# Side-chain requirements of a nanobody against Uba4

The starting design is a 120-residue nanobody modelled against a helical surface of the adenylyltransferase and sulfurtransferase Uba4 from Notothenioidei. Every structure and binding outcome here is computed, not measured. Residues are numbered sequentially along each chain, not by an antibody scheme.

Target sequence: MAGDKEKPESSAKLAEEEEMLGELKRERSGAQSAFTRKANILTRTANSSTEEKLKAEWDKFGSEYCNFISANTDYIEALSEADTENSRQQANNVGKMAEDCNQRFAEVEQEVKSFSGPDSLCLN

Starting nanobody: QVKLQQSGGGLVQPGGSLRLSCAASESILSLSLTGWYRQAPGNQRELVATITLLDTIFYADSVKGRFTISRDNAKNTVYLQMNNLEPGDTAVYYCNLQRLDEDDELLLYWGQGTQVTVSS

Predicted starting complex, target first:
């Protein structure tokens, strides 16, 4: 009755958790980079694109935004389950990154709309 | 602590419509990224639609043109209007809310889930 769980089982579970967090972090970081690259490309090329091309590029950019939000949310959930001071700080950090990406997303939408004229391009 | 209460699901025939609701217990939707996710048995949860605090909206390709996300800040409620439903839309739907509070602490909440079944 006095014994705690043995260290080997707890160490194996901790190692699995750390590996899963590392994978989710890498996926989130890759998705953020892809979002940023698409935002930069779209911003640079919007004023010289046809309406058809601009719509297609906007749809691809939206897909990267959704990929980032999904990956970021999965990582935040895994950090919440780990529930350490470091994991909570990391969740706050990537939460700030998501708010920055939301701001960037709105800015790119406004820029794309300015080159397509009022209501001439349905982006949603 | 914020609670998200969902309603509006059910059984509907293909081609039918449903509106899902997600009511927050506090007035925070205008300060939050909100979205709808869905999960069918045996599948990973997938993002369906989001609306940012700046009212920028995204839809998954599989639902574009059929689903509409909206927010009513006065009622603290986010909606998902689902039209022309297909059997592939059968899933449990979850609303999600994320924001940083005044101390830059991340807050993340899920609704309890609402079953949607599209079957003839």
């Amino acid at each position: 009755m006095a014994g705690d769980k043995e260290k080997p089982e707890s160490s194996a579970k901790l190692a699995e958790e750390e590996e899963m967090l590392g994978e989710l972090k890498r996926e989130r970081s890759g998705a953020q980079s892809a979002f940023t690259r698409k935002a930069n490309i779209l911003t640079r090329t919007a004023n010289s694109s046809t309406e058809e091309k601009l719509k297609a590029e906007w749809d691809k950019f939206g897909s990267e935004y959704c990929n980032f939000i999904s990956a970021n949310t999965d990582y935040i959930e895994a950090l919440s389950e780990a529930d350490t001071e470091n994991s909570r700080q990391q969740a706050n950090n990537v939460g700030k990154m998501a708010e920055d990406c939301n701001q960037r997303f709105a800015e790119v939408e406004q820029e794309v709309k300015s080159f397509s004229g009022p209501d001439s391009l349905c982006l949603n | 602590q914020v609670k998200l209460q969902q309603s509006g699901g059910g059984l509907v025939q293909p081609g039918g419509s449903l509106r899902l609701s997600c009511a927050a217990s506090e007035s925070i939707l205008s300060l939050s990224l909100t979205g709808w996710y869905r999960q069918a048995p045996g599948n990973q949860r997938e993002l369906v639609a989001t609306i940012t605090l700046l009212d920028t909206i995204f839809y998954a390709d599989s639902v574009k043109g059929r689903f509409t996300i909206s927010r009513d800040n006065a009622k603290n409620t986010v909606y998902l209007q689902m039209n022309n439903l297909e059997p592939g839309d059968t899933a449990v739907y979850y609303c999600n809310l994320q924001r940083l509070d005044e101390d830059d602490e991340l807050l993340l909440y899920w609704g309890q889930g609402t079953q949607v079944t599209v079957s003839s």

The nanobody's framework takes a direct part in the interface: Arg45 forms salt bridges with target Asp74 and Glu77, while Tyr37 and Trp110 hydrogen-bond to target Thr73 and Glu77, respectively. CDR1 touches target Ile69, CDR2 lies over target Tyr65, Asn102 and Phe105, and CDR3 spans target Ile76, Asn92 and Lys96. Each design below mutates the current lead, the best nanobody up to that point.

## 1. Positions 50 and 106

This design has isoleucine in place of Thr50, which grazes target Tyr65, and threonine in place of Leu106, which rests on target Ile76 and Ala91. For this variant, the predicted affinity declines, and the starting design remains the current lead.

Ile50 reaches target Ile69, and Thr106 hydrogen-bonds to the backbone of target Ala91, but binder Thr52 loses target Asn102. Either a displaced CDR2 or the loss of leucine's nonpolar surface could be responsible.

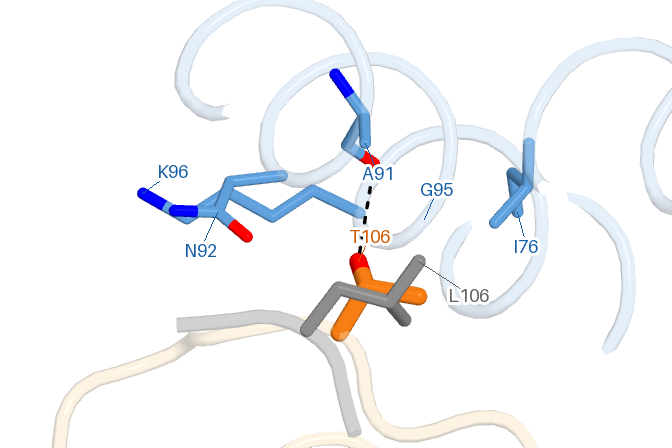
Threonine (orange) in place of Leu106 (gray), with target residues including Ile76, Ala91 and Asn92 in blue. In every panel, a dashed line is a polar contact in that particular model; only those that persist from model to model count as bonds in the text.

## 2. Positions 54 and 56

Tyrosine goes in place of Leu54, which only skims target Gln103 and Ala106, and serine in place of Thr56, which lies against target Phe105. Predicted affinity after these mutations stands above that of the current lead, and both are carried forward.

Tyr54 lies along target Asn102, Gln103 and Ala106 and hydrogen-bonds to Glu99. Ser56 keeps target Phe105, adding Ala106 and a hydrogen bond to Glu109. Each mutation offers a hydroxyl to a carboxylate on the same helix, so either or both may help.

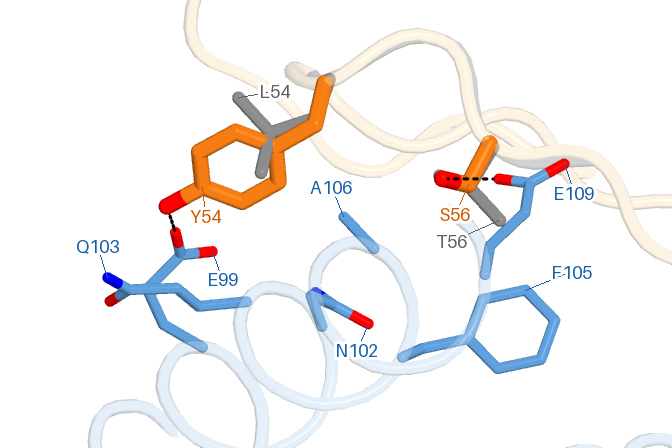
Tyrosine in place of Leu54 and serine in place of Thr56, with target Glu99, Phe105 and Glu109.

## 3. Positions 58 and 100

Proline is put in place of Phe58, which covers target Gly62, Tyr65 and Cys66, and phenylalanine in place of Leu100, which touches target Lys96. Relative to the current lead, the pair does not alter the modelled association and is not kept.

Pro58 trades target Cys66 for Phe105, and Phe100 spreads from target Asn92 to Glu99. Binder Tyr54 loses its hydrogen bond, perhaps offsetting the added packing.

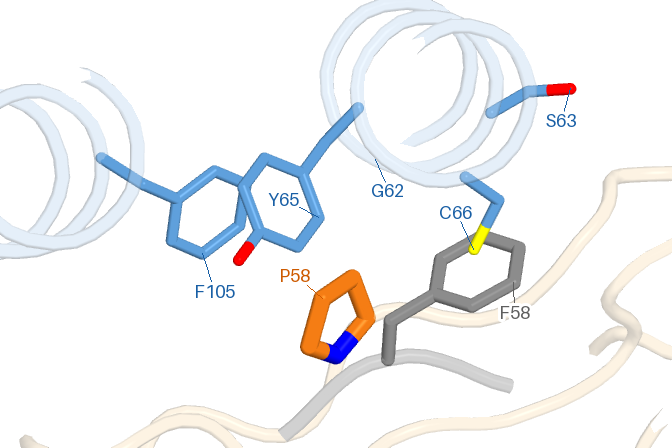
Proline in place of Phe58, with target Gly62, Tyr65 and Phe105.

## 4. Positions 56 and 100

The mutations are methionine in place of Ser56, the partner of target Glu109, and glutamine in place of Leu100, beside target Lys96. Introduced into the current lead, they produce a large loss in predicted binding and are dropped.

Gln100 hydrogen-bonds to the backbone of target Asn92, while Met56 merely touches target Glu109. Losing the serine hydroxyl is a plausible cost, although binder Lys64 also loses its salt bridge to target Asp59.

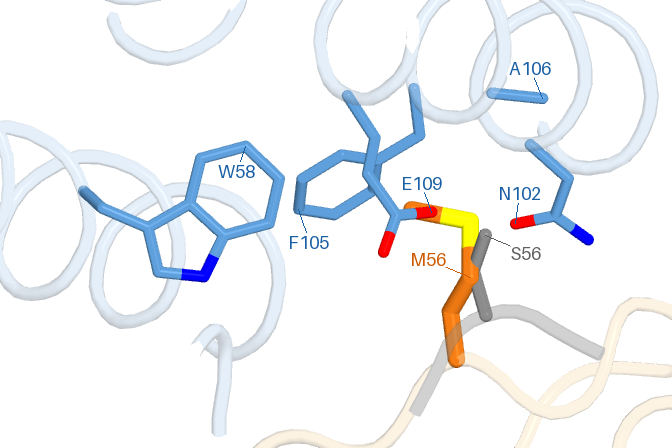
Methionine in place of Ser56, with target Phe105 and Glu109.

## 5. Positions 52 and 104

Asparagine stands in place of Thr52, which contacts target Asn102, and glycine in place of Asp104, which leans on target Lys96. As a variant of the current lead, this is predicted to be an equally effective binder, and it is not adopted.

Asn52 hydrogen-bonds to target Tyr65 and the Asn102 backbone, whereas Gly104 all but leaves the interface. A gain and a loss may cancel, or both may be small.

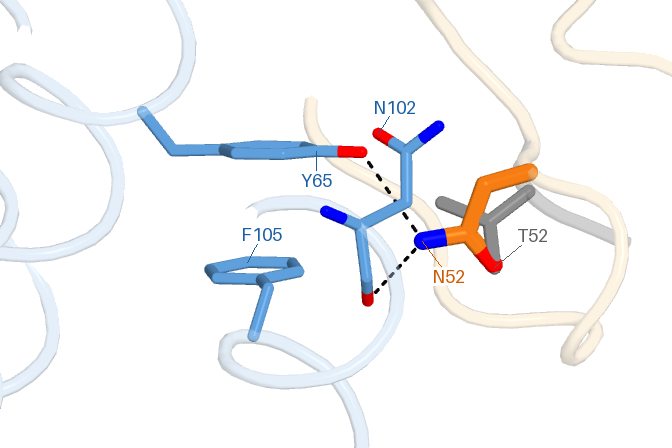
Asparagine in place of Thr52, with target Tyr65 and Asn102.

## 6. Positions 53 and 100

This design carries arginine in place of Leu53 and alanine in place of Leu100, residues that touch target Glu99 and Lys96, respectively. For this variant, the computed strength of binding persists, and the lead is unchanged.

Arg53 scarcely reaches target Glu99 and forms no salt bridge, while Ala100 meets target Gly95 and Lys96. Neither leucine appears essential.

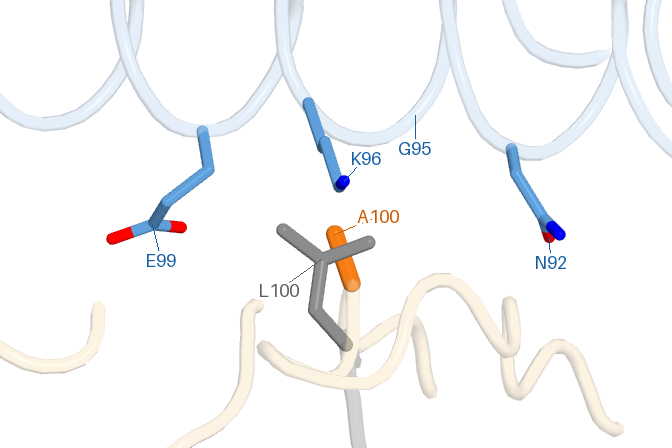
Alanine in place of Leu100, with target Gly95 and Lys96.

## 7. Positions 56 and 104

Leucine goes in place of Ser56, which hydrogen-bonds to target Glu109, and glutamate in place of Asp104, which touches target Lys96. For this variant, the predicted affinity declines, so neither is kept.

Glu104 forms a salt bridge with target Lys96. Leu56 keeps serine's neighbors but cannot donate a side-chain hydrogen bond, and nonpolar bulk against a carboxylate may outweigh the new charge pair.

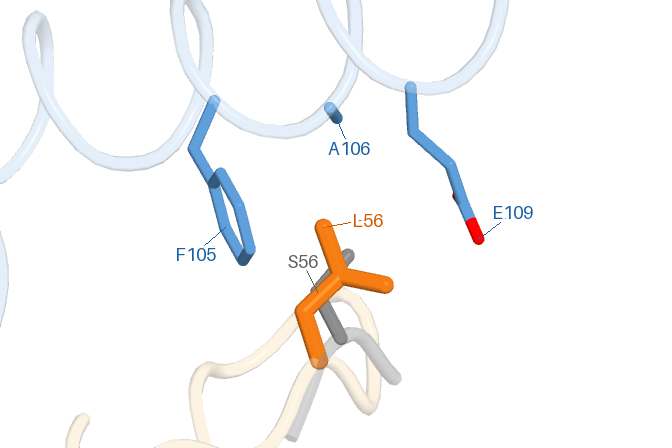
Leucine in place of Ser56, with target Phe105, Ala106 and Glu109.

## 8. Glutamate at positions 56 and 104

Here glutamate appears both in place of Ser56, by target Glu109, and in place of Asp104, by target Lys96. Modelled affinity after these mutations stands below that of the current lead, which is retained.

The salt bridge from Glu104 forms again, but Glu56 brings a negative charge close to target Glu109. Repulsion probably replaces a favorable hydrogen bond.

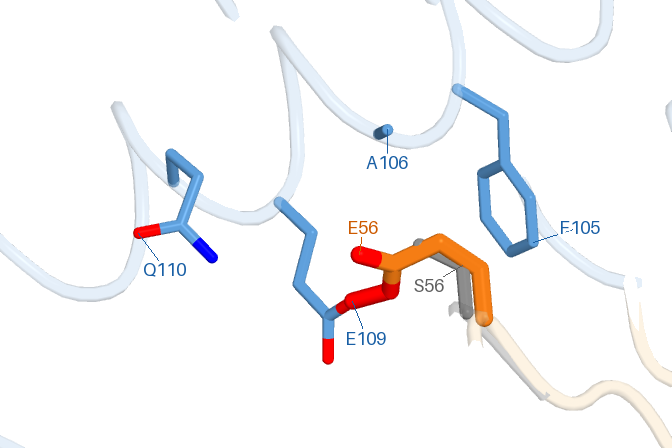
Glutamate in place of Ser56, with target Phe105 and Glu109.

## 9. Positions 56 and 58

Arginine is put in place of Ser56, which meets target Phe105, Ala106 and Glu109, and tyrosine in place of Phe58, which covers target Gly62, Tyr65 and Cys66. Relative to the current lead, the pair greatly weakens the predicted association and is discarded.

Despite its charge, Arg56 forms no salt bridge with target Glu109. Tyr58 exchanges target Tyr65 for Ser63, binder Thr52 leaves target Asn102, and binder Tyr54 loses its hydrogen bond. The extra bulk seems to unseat CDR2.

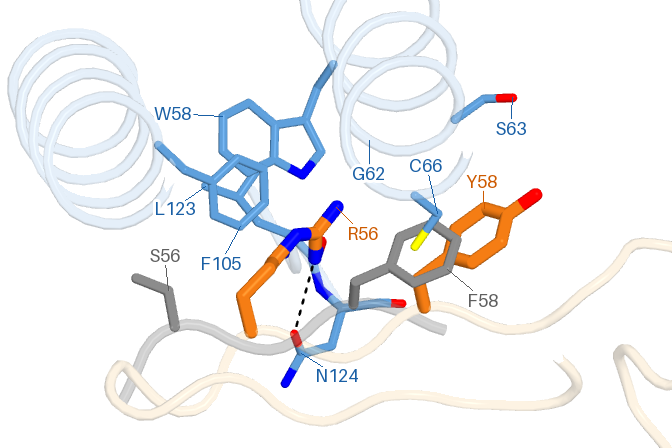
Arginine in place of Ser56 and tyrosine in place of Phe58, with target Gly62, Ser63 and Phe105.

## 10. Positions 100 and 106

The mutations are arginine in place of Leu100, beside target Lys96, and tyrosine in place of Leu106, which rests on target Ile76, Ala91 and Gly95. Introduced into the current lead, they produce no net change in computed binding and are not kept.

Arg100 forms a salt bridge with target Glu99 but approaches the positive Lys96. Tyr106 also reaches target Glu99, which loses its hydrogen bond to binder Tyr54. These effects may balance.

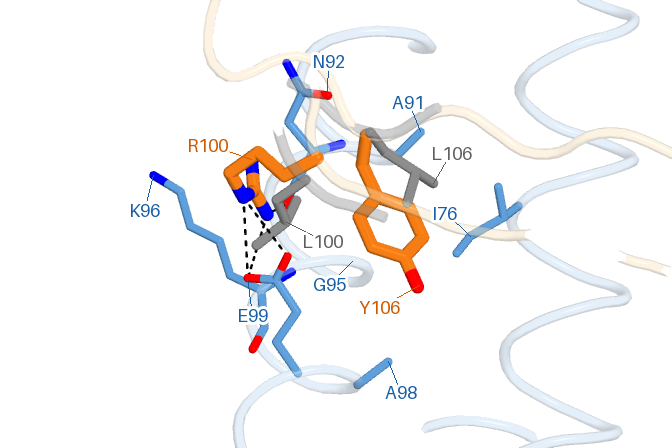
Arginine in place of Leu100 and tyrosine in place of Leu106, with target Ile76, Lys96 and Glu99.

## 11. Positions 52 and 56

Aspartate stands in place of Thr52, which contacts target Asn102, and tyrosine in place of Ser56, the partner of target Glu109. As a variant of the current lead, this is expected to be a much weaker binder, and it is set aside.

Asp52 still touches target Asn102, but Tyr56 makes no hydrogen bond to target Glu109, and binder Tyr54 loses its hold on target Glu99, Gln103 and Ala106. A hydroxyl on a long side chain is apparently no substitute for serine, though aspartate's charge may also hurt.

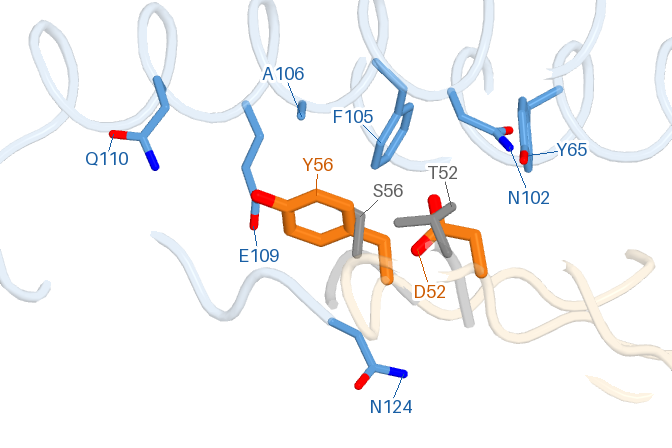
Aspartate in place of Thr52 and tyrosine in place of Ser56, with target Asn102, Phe105 and Glu109.

## 12. Positions 54 and 105

This design has lysine in place of Tyr54, which spans target Glu99 to Ala106, and alanine in place of Glu105, which forms a salt bridge with target Arg88. For this variant, the predicted strength of binding shrinks sharply, and the lead stays.

Lys54 finds no stable contact, and Ala105 only brushes target Asn92. The lost aromatic packing, hydrogen bond and salt bridge may all contribute.

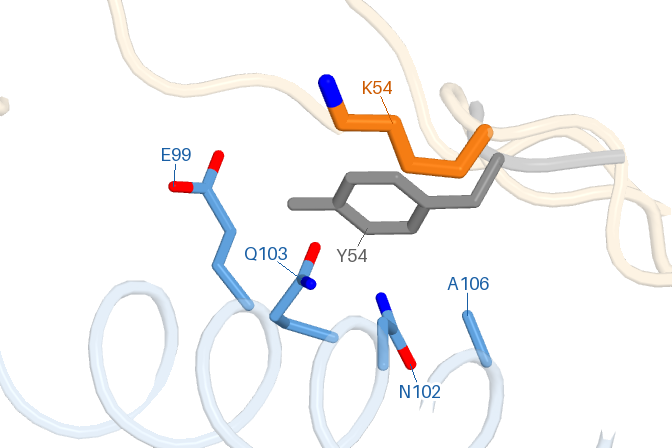
Lysine in place of Tyr54, with target Glu99, Asn102, Gln103 and Ala106.

## 13. Positions 33 and 50

Tyrosine goes in place of Leu33, which lies on target Ile69, and isoleucine in place of Thr50, which grazes target Tyr65. For this variant, the modelled affinity declines steeply, and both are dropped.

Tyr33 adds target Asn102 and Ile50 meets target Tyr65 and Ile69, while binder Ser56 loses target Ala106. These contacts do not explain so large a fall. Ile50 also occurs in design 1, hinting that it fits poorly here.

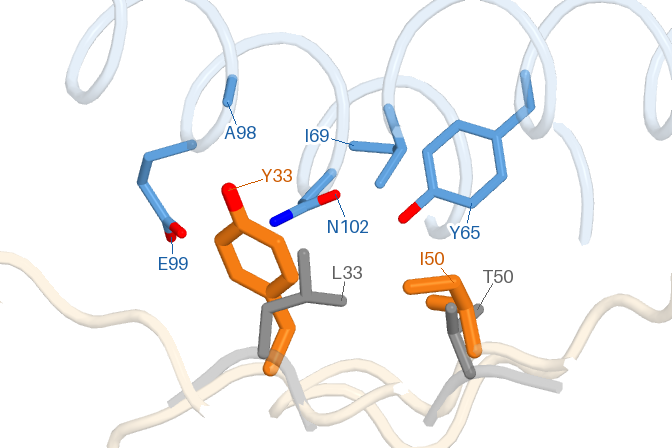
Tyrosine in place of Leu33 and isoleucine in place of Thr50, with target Tyr65, Ile69 and Asn102.

## 14. Positions 52 and 58

Asparagine is put in place of Thr52, which contacts target Asn102, and alanine in place of Phe58, which covers target Gly62, Tyr65 and Cys66. Predicted affinity after these mutations stands above that of the current lead, and this design replaces it.

Asn52 hydrogen-bonds to target Tyr65 and the Asn102 backbone, and Ala58 meets target Gly62, Tyr65 and Phe105. Binder Thr50 settles on target Tyr65 and binder Asp61 bonds to target Ser63, although binder Lys64 loses its salt bridge. Neither Asn52 in design 5 nor a smaller residue 58 in design 3 gave a net gain, so the two may cooperate, or their earlier partners may have masked a benefit.

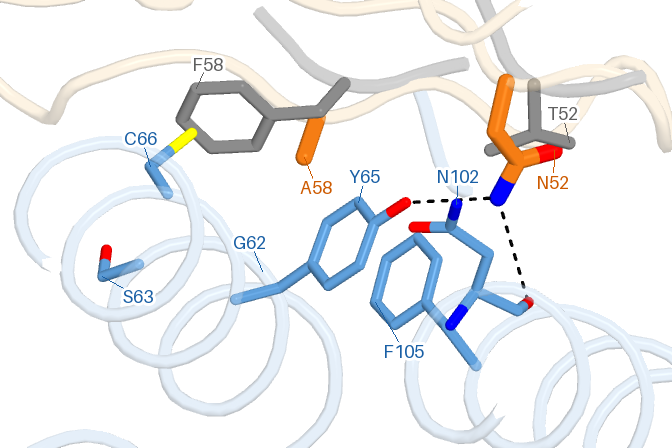
Asparagine in place of Thr52 and alanine in place of Phe58, with target Tyr65, Asn102 and Phe105.

## 15. Positions 33 and 54

The mutations are isoleucine in place of Leu33, on target Ile69, and arginine in place of Tyr54, on target Glu99, Asn102, Gln103 and Ala106. Relative to the current lead, they greatly weaken the computed association and are discarded.

The variant cannot be placed reliably on the target, so its contacts are unknown. The parallel with design 12 suggests that a flexible cation substitutes poorly for tyrosine, though Ile33 may share the responsibility.

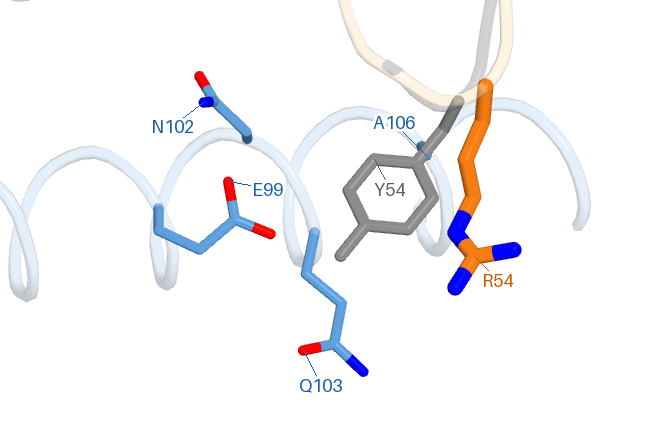
Arginine in place of Tyr54, laid onto the earlier design's pose, with target Glu99, Asn102 and Gln103.

## 16. Positions 57 and 108

Methionine stands in place of Ile57, which touches target Asn124, and serine in place of Leu108, which touches target Ile76. Introduced into the current lead, they produce no net change in predicted binding and are not adopted.

Met57 and Ser108 only skim target Phe105 and Glu77, respectively, and binder Arg45 loses its salt bridge to the latter. The lost contacts appear dispensable.

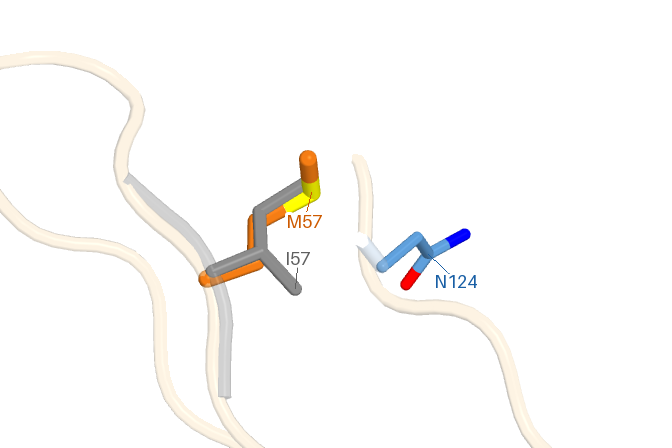
Methionine in place of Ile57, with target Asn124.

## 17. Positions 53 and 57

This design carries serine in place of Leu53, against target Glu99, and threonine in place of Ile57, against target Asn124. As a variant of the current lead, it is predicted to be an equally effective binder, and the lead stays.

Ser53 nearly loses target Glu99, while Thr57 hydrogen-bonds to target Asn124. A bond to this terminal loop residue is probably worth little.

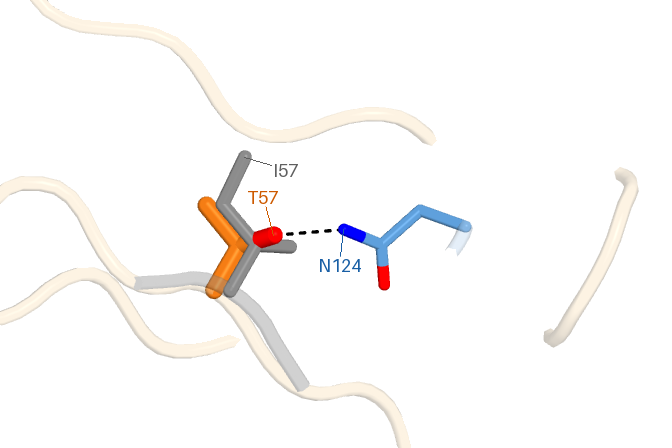
Threonine in place of Ile57, with target Asn124.

## What the predictions favor

The best overall is design 14, which carries Asn52, Tyr54, Ser56 and Ala58 and is predicted to bind far better than the starting nanobody.

Final nanobody: QVKLQQSGGGLVQPGGSLRLSCAASESILSLSLTGWYRQAPGNQRELVATINLYDSIAYADSVKGRFTISRDNAKNTVYLQMNNLEPGDTAVYYCNLQRLDEDDELLLYWGQGTQVTVSS

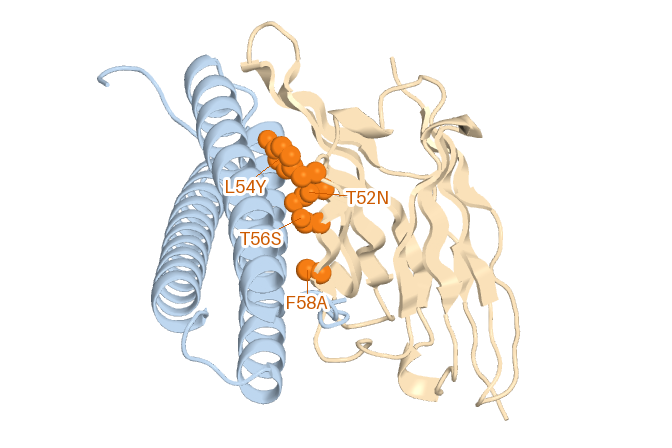
The final complex, with the target pale blue, the binder pale orange and the side chains that differ from the start as orange spheres.

The predictions favor a CDR2 closely fitted to the target's helices. Binder position 54 suits tyrosine, whose ring lies along target Asn102 to Ala106 while it hydrogen-bonds to Glu99. Position 56 suits a small hydrogen-bond donor facing target Glu109, and asparagine at 52 with alanine at 58 suits the surface around target Tyr65. Because the mutations come in pairs, each assignment is an inference.

Binder Tyr37, Arg45, Leu47, Gln98 and Trp110 hold the target stretch from Cys66 to Glu77, but are never varied. Binder Glu105, paired with target Arg88, is prudently kept, whereas positions 53, 57, 100 and 108 tolerate change.

The predictions disfavor longer side chains at binder position 56, whatever their charge, and lysine or arginine at 54. They also counsel against isoleucine at 50 and against replacing Leu33. On this surface, well-placed hydrogen bonds from side chains of the appropriate size appear to matter more than added bulk.